The target is the transcriptional regulator MraZ from Candidatus Cloacimonadota.

Target sequence: MVKSGEKKGESLSLSGCHSHSVDHKGRIFIPSKLRKKVIDKNKRTVAVTRGFDKCLSIYSLTVWKEFEGKLLALPQSKRKNRFIVRYFLENKEEVEVDSQGRIKIPQHLLDYAVIEKEVIIAGVLNRIEVWNPEIHKKEIEGMESIKDEILESLEI

Starting binder sequence: MDEEEGKAILREMFAFLESKGMDPNTPQAQEILRQMAAAKTIDDFETARNSLTEWATENASQAENDQYFAIVRRLDDVVRAQ

Structure prediction before any mutation:
Amino acid sequence: MVKSGEKKGESLSLSGCHSHSVDHKGRIFIPSKLRKKVIDKNKRTVAVTRGFDKCLSIYSLTVWKEFEGKLLALPQSKRKNRFIVRYFLENKEEVEVDSQGRIKIPQHLLDYAVIEKEVIIAGVLNRIEVWNPEIHKKEIEGMESIKDEILESLEI
Amino acid sequence: MDEEEGKAILREMFAFLESKGMDPNTPQAQEILRQMAAAKTIDDFETARNSLTEWATENASQAENDQYFAIVRRLDDVVRAQ
């Protein structure tokens, strides 16, 4: 049943992009709606790695294995393929999601993404991205200037 | 850490969400109230904050994320101020 004229009950101003705090023990709480994207029902472990941008990506182990399979398919004789494989695999960590929905991100990943006290957590397709708030803002503003060009190239 | 100030801010967060249409009479909201009343340690305050944020993510009408998170930042400052 759909209410006419509503901003849909599932359309959240907080759903895709939220400010959050890093807690006093370096943990980040992930709201349940976002957690559903990364937790397989039988596993409380997720993969955290460098993102495609200056951020972190969090994946379910199932989604990570699919991505890892693509990396395994790259010819290892090519230098650029070896670089990309190292880039993702050397920096991947598997972390547990605790009973309260928190993860502790290893320090080297926090350092890479320049994460300190505050993060932006965004659900993106089948992954969660974790960003420094200022870097995230700059990324959005930089791409927004060519948004119409991008949309036309995708015929949407 | 100033327990009284932390609890006042938690109540402010709850009141803000209530003002945006969240129903305070659900089991989820009642558990949050219990957590807020019992909070004493840094872990307690962070747990209550996370529960409030969980409750907030279920709200369909949030046009004012900045206001909510400005309140959260004040709580985090109190919690971190040792």

Every structure and every effect on binding described here is a computational prediction, not a measurement.

The first step applies A70Q to the starting binder, and the variant is predicted to bind more strongly. Position 70, in the binder's helix 4, makes no steady contact with the target as either alanine or glutamine. Nearby, binder N65 gains a hydrogen bond to target H18, and binder F69 begins to pack against target E118. Any benefit therefore seems indirect, perhaps a small adjustment in how the helix sits. The A70Q variant becomes the template.

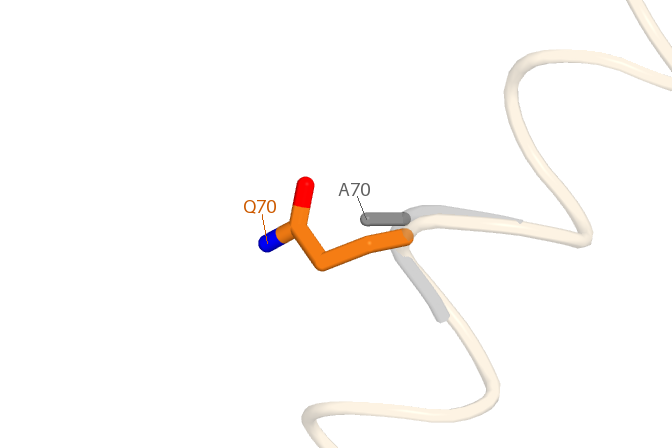
A70Q, with the old side chain in gray and the new one in orange; target residues, blue in the close-ups, are too distant to be drawn here. The close-ups each come from a single predicted structure, whose polar contacts are dashed; the description keeps to bonds found in a majority of the models.

With D76T in helix 4, the binder's hold on the target is expected to loosen. The aspartate hydrogen-bonds to S21, on a target strand, and threonine keeps that bond while also packing against the serine. The binder shifts, however. Its T53 picks up target H20, while its N65 loses target H18 and its F69 loses target H20 and E118. A hydroxyl seems a poor substitute for the longer, charged side chain. The template keeps D76.

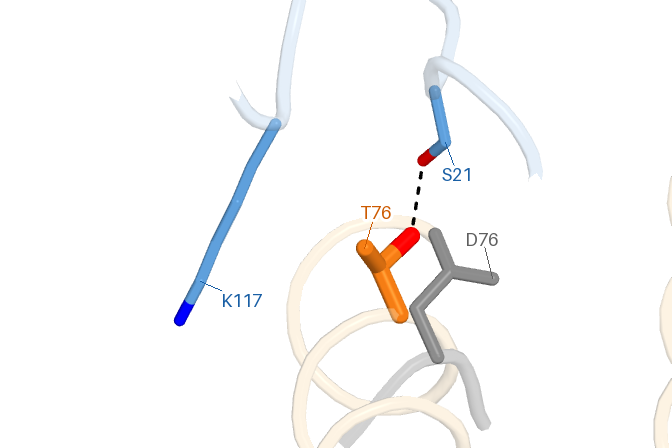
D76T beside target S21 and K117.

If the binder is given E54M, it is predicted to bind the target worse. From helix 3, the glutamate packs against target F29 and S32 and hydrogen-bonds to both the side chain and backbone of S32. Methionine retains only the F29 contact, and binder T57 also comes away from target P31. The site appears to need a hydrogen-bond acceptor at the tip of the side chain, a role that methionine fills poorly. The change is dropped.

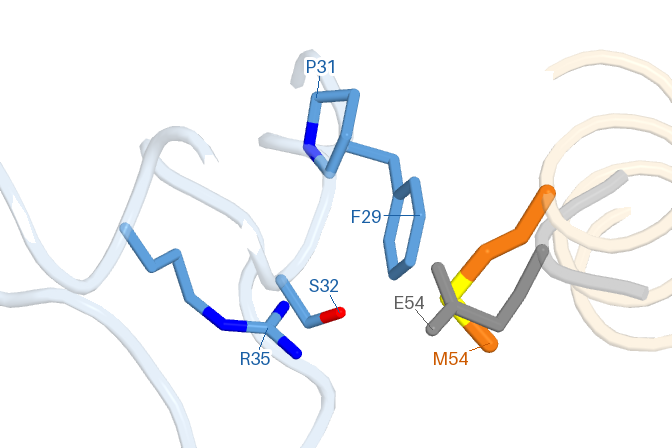
E54M with target F29, P31, S32 and R35.

For E46Q, the predicted effect is strongly unfavorable for binding. E46, in helix 3, lies against D23 and H24 of a target loop and hydrogen-bonds to the side chain and backbone of H24. Removing a negative charge so close to D23 might look helpful, yet the glutamine variant cannot be placed on the target with confidence. The carboxylate's bonds to H24 may well outweigh the repulsion, though there are no reliable new contacts to check this against. E46 stays.

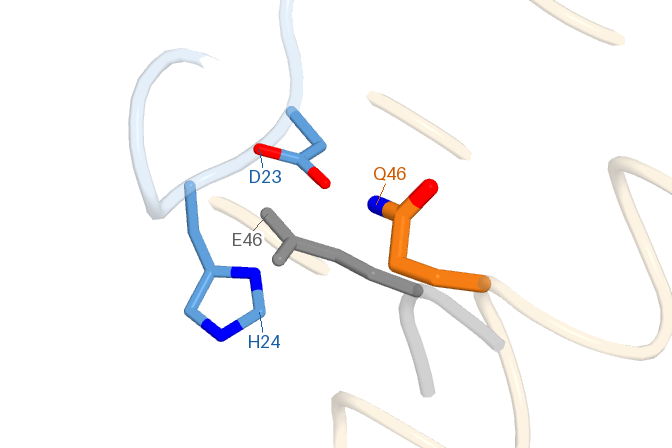
E46Q next to target D23 and H24.

The R80E variant is expected to bind less strongly. Near the end of helix 4, the arginine hydrogen-bonds to the backbone of target V22 and packs against target K117. Glutamate keeps the packing and forms a salt bridge with K117, but gives up the backbone bond. The binder also moves, bringing its D76 against K117 and taking its F69 off target E118. An exposed salt bridge apparently does not repay those losses, and the template retains R80.

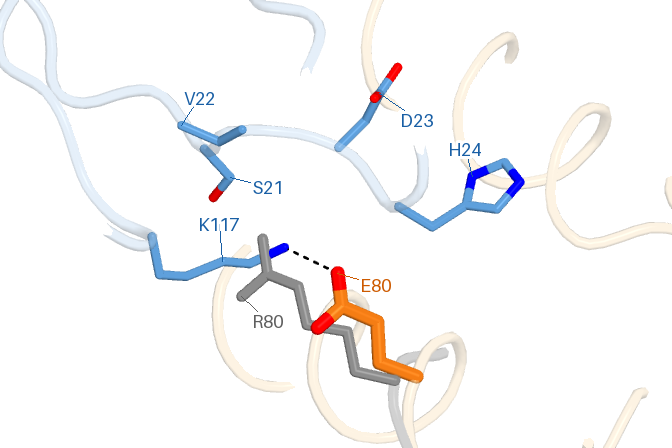
R80E with target S21, V22, D23, H24 and K117.

Once E46K is present, the binder's hold is predicted to loosen sharply. Lysine could in principle pair with target D23, but it cannot accept hydrogen bonds as the glutamate does at target H24. As with glutamine, no dependable binding arrangement emerges, which again suggests that the carboxylate anchors this loop. The template is unchanged.

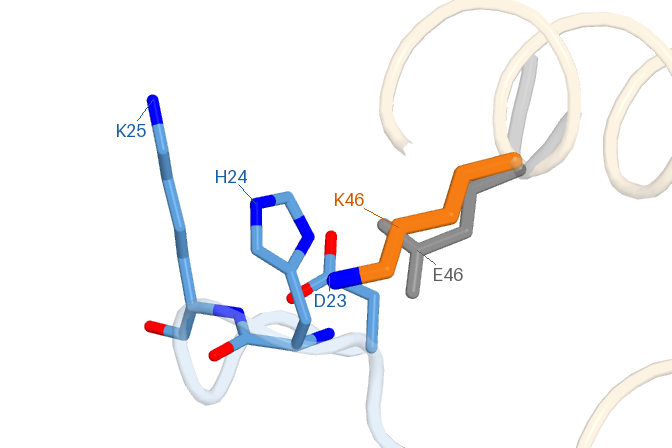
E46K, overlaid on the template's pose, with target D23, H24 and K25.

Given A63E, the binder is predicted to bind better. Neither alanine nor glutamate at this helix 4 position touches the target steadily, and the only difference at the interface is that binder N65 loses its hydrogen bond to target H18. The contacts do not explain the gain. The change is carried forward, making the template A70Q+A63E.

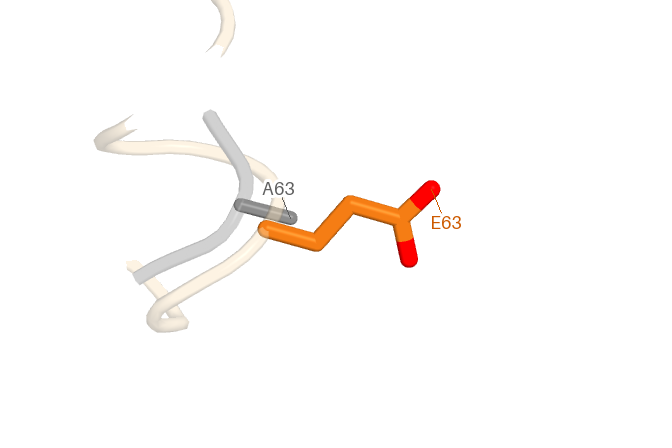
A63E, with no target residue near enough to be drawn.

The next step is D76S, and its computed effect on binding is very unfavorable. Serine preserves the hydrogen bond to target S21, as threonine did. Elsewhere, binder E58 leaves target K33, and binder R80 no longer has its charge close to target K117. Since both hydroxyl residues keep the bond and still fare worse, aspartate's charge or reach is probably what matters. D76 remains.

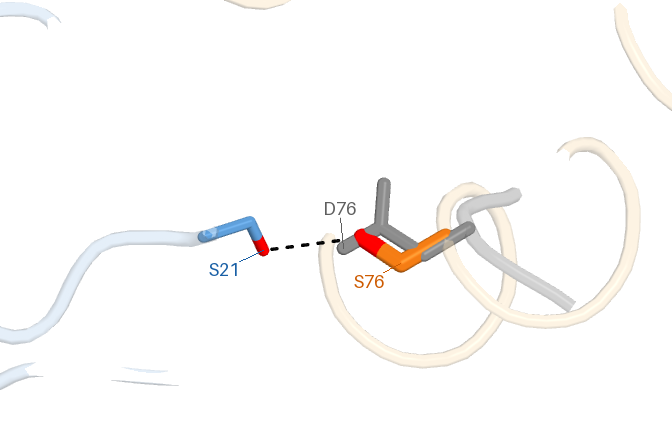
D76S opposite target S21.

E46K is tried again on the updated template, and the variant is predicted to bind far less strongly. The glutamate's packing on target D23 and H24 and its hydrogen bonds to H24 once more give way to a complex too uncertain to interpret. Adding A63E does not rescue the charge reversal, so it is discarded.

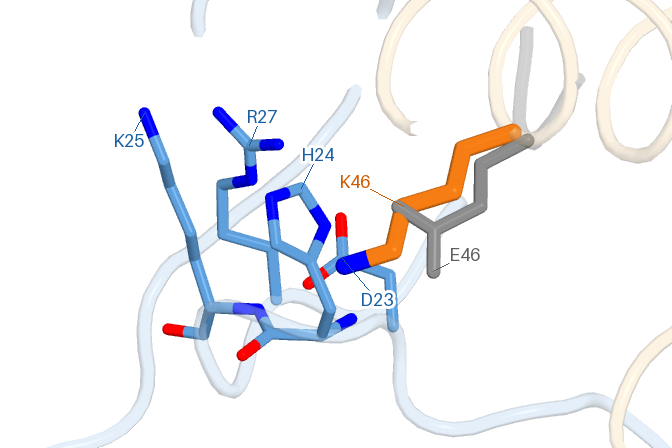
E46K, superimposed on the template's pose, with target D23, H24, K25 and R27.

With E54R, the modelled hold on the target loosens greatly. Like methionine, arginine packs against target F29 but forfeits the hydrogen bonds to target S32. It also brings positive charge toward the target's K33 and R35, which may be why it fares worse than methionine did. Farther away, binder D43 loses a salt bridge to target R102, and binder R80 loses a hydrogen bond to the backbone of target K117. The template keeps E54.

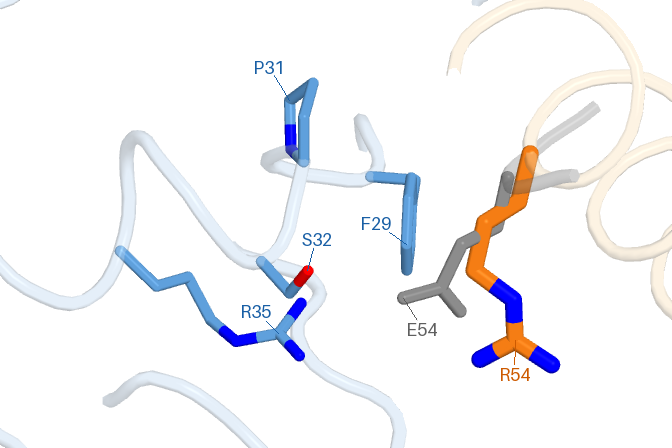
E54R with target F29, P31, S32 and R35.

A binder carrying F69N is expected to bind much worse. The phenylalanine, in helix 4, spreads its ring over S19, H20 and E118 on the target's strands. The smaller, polar asparagine only grazes target H18 and S19, and new packing between binder Y68 and target H18 does not compensate. Although these target residues are polar, they seem to offer a surface best covered by a broad, flat side chain. F69 stays.

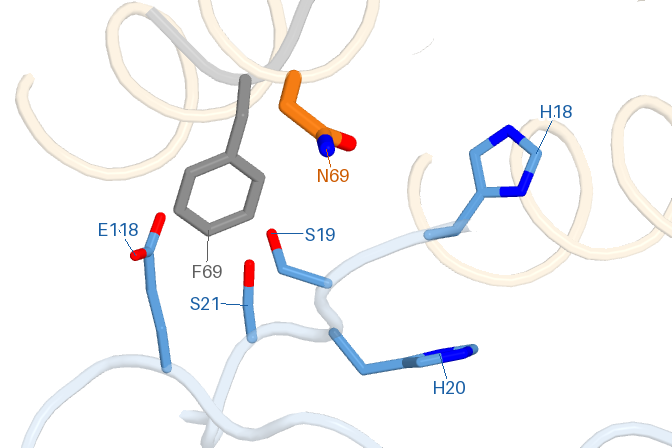
F69N with target H18, S19, H20, S21 and E118.

The predicted effect of N65D is unfavorable for binding. In the template, this helix 4 asparagine only brushes target H18, and aspartate does the same, while binder E58 loses its contact with target K33. The swap adds a charge without gaining a partner, but the local contacts give no clear cause for the decline. It is not kept.

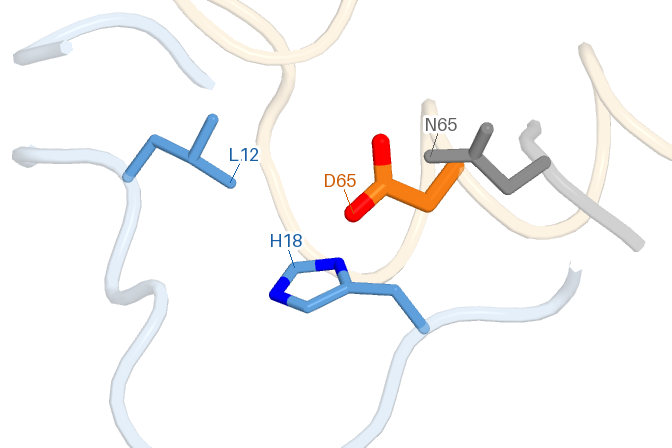
N65D near target L12 and H18.

The N65Y variant is predicted to bind more strongly. Where asparagine hardly reaches target H18, tyrosine packs against it and hydrogen-bonds to the backbone of target S19. Binder Q62 also gains a hydrogen bond to H18, and the like charges of binder R80 and target K117 are no longer close. Tyrosine seems to span a gap that asparagine and aspartate leave open, with a ring for the histidine and a hydroxyl for the strand. The template becomes A70Q+A63E+N65Y.

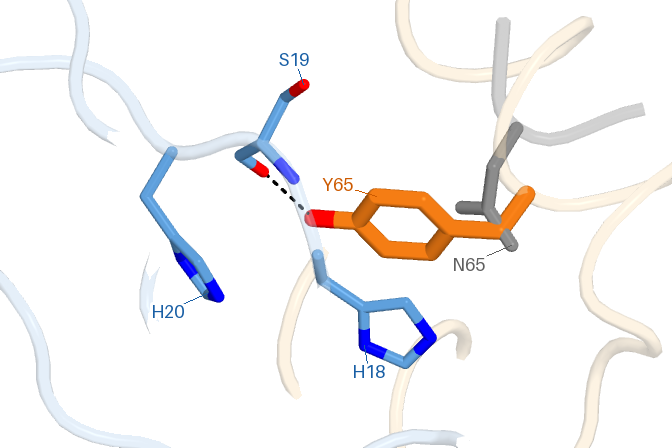
N65Y with target H18, S19 and H20.

With D43E in helix 3, the binder's hold is expected to stay about the same. Aspartate forms a salt bridge with target R27, and the longer glutamate bridges both R27 and R102. The added pairing brings no clear gain, perhaps because water competes well for these charges. The template keeps D43.

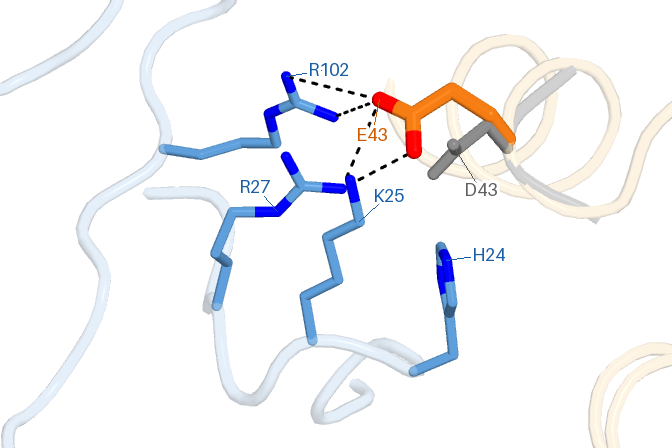
D43E with target H24, K25, R27 and R102.

If the binder is given D43M, it is predicted to bind much as before. Methionine trades the salt bridge with target R27 for packing against target H24, and binder Q62 loses its hydrogen bond to target H18. Together with the glutamate result, this suggests a tolerant position whose charge is not essential. The change is not adopted.

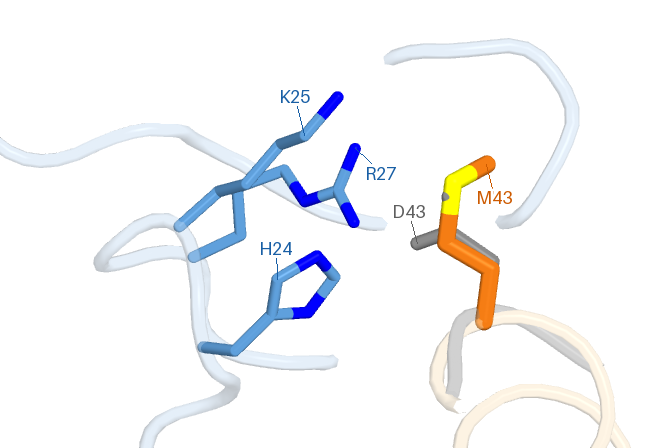
D43M with target H24, K25 and R27.

For F69L, the computed effect on binding is strongly unfavorable. Leucine still packs against target S19 but misses H20 and E118, which the phenylalanine covers. Binder Q62 also loses its bond to target H18, and binder R80 its bond to the backbone of target V22. With asparagine and leucine both falling far short, the ring's breadth and shape appear to matter more than hydrophobicity alone. The template retains F69.

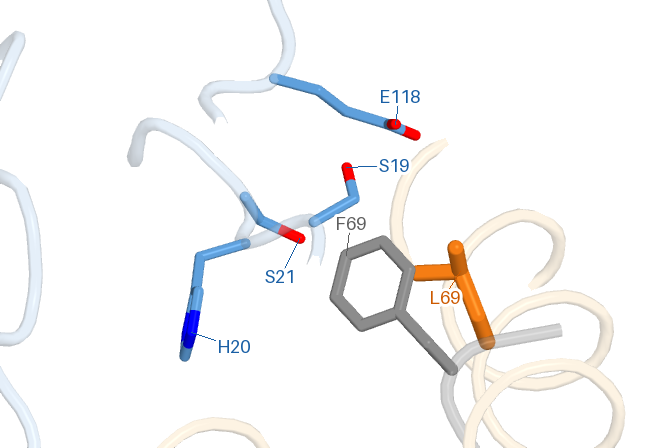
F69L with target S19, H20, S21 and E118.

The best design overall is A70Q+A63E+N65Y, which has a confidently modelled interface and is predicted to bind far better than the starting binder.

Final binder sequence: MDEEEGKAILREMFAFLESKGMDPNTPQAQEILRQMAAAKTIDDFETARNSLTEWATENASQEEYDQYFQIVRRLDDVVRAQ

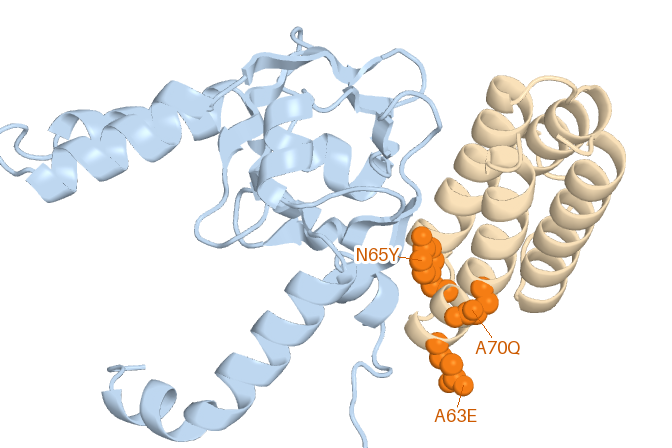
The whole final complex, with the target in pale blue, the binder in pale orange and the side chains that differ from the start as orange spheres.

Against this target, the predictions favor acidic anchors on the binder's helix 3: E46 at target H24, despite the neighboring D23, and E54 at target S32 and F29. On helix 4, they favor aromatic rings over the target's strands, with Y65 at H18 and the S19 backbone, and F69 across S19, H20 and E118. Farther along, they prefer D76 facing target S21 and R80 reaching the backbone of target V22 and K117. Binder Q70 and E63 help without steady target contact, and position 43 accepts aspartate, glutamate or methionine. Other contacts, including the salt bridge from binder R73 to target E118, remain untested.

The predictions argue against neutralizing or reversing the charge of binder E46 or E54, replacing the F69 ring with a smaller side chain, swapping D76 for a hydroxyl residue, and placing an acid at binder position 65 or 80. At this site, they favor preserving backbone hydrogen bonds and aromatic packing over adding salt bridges.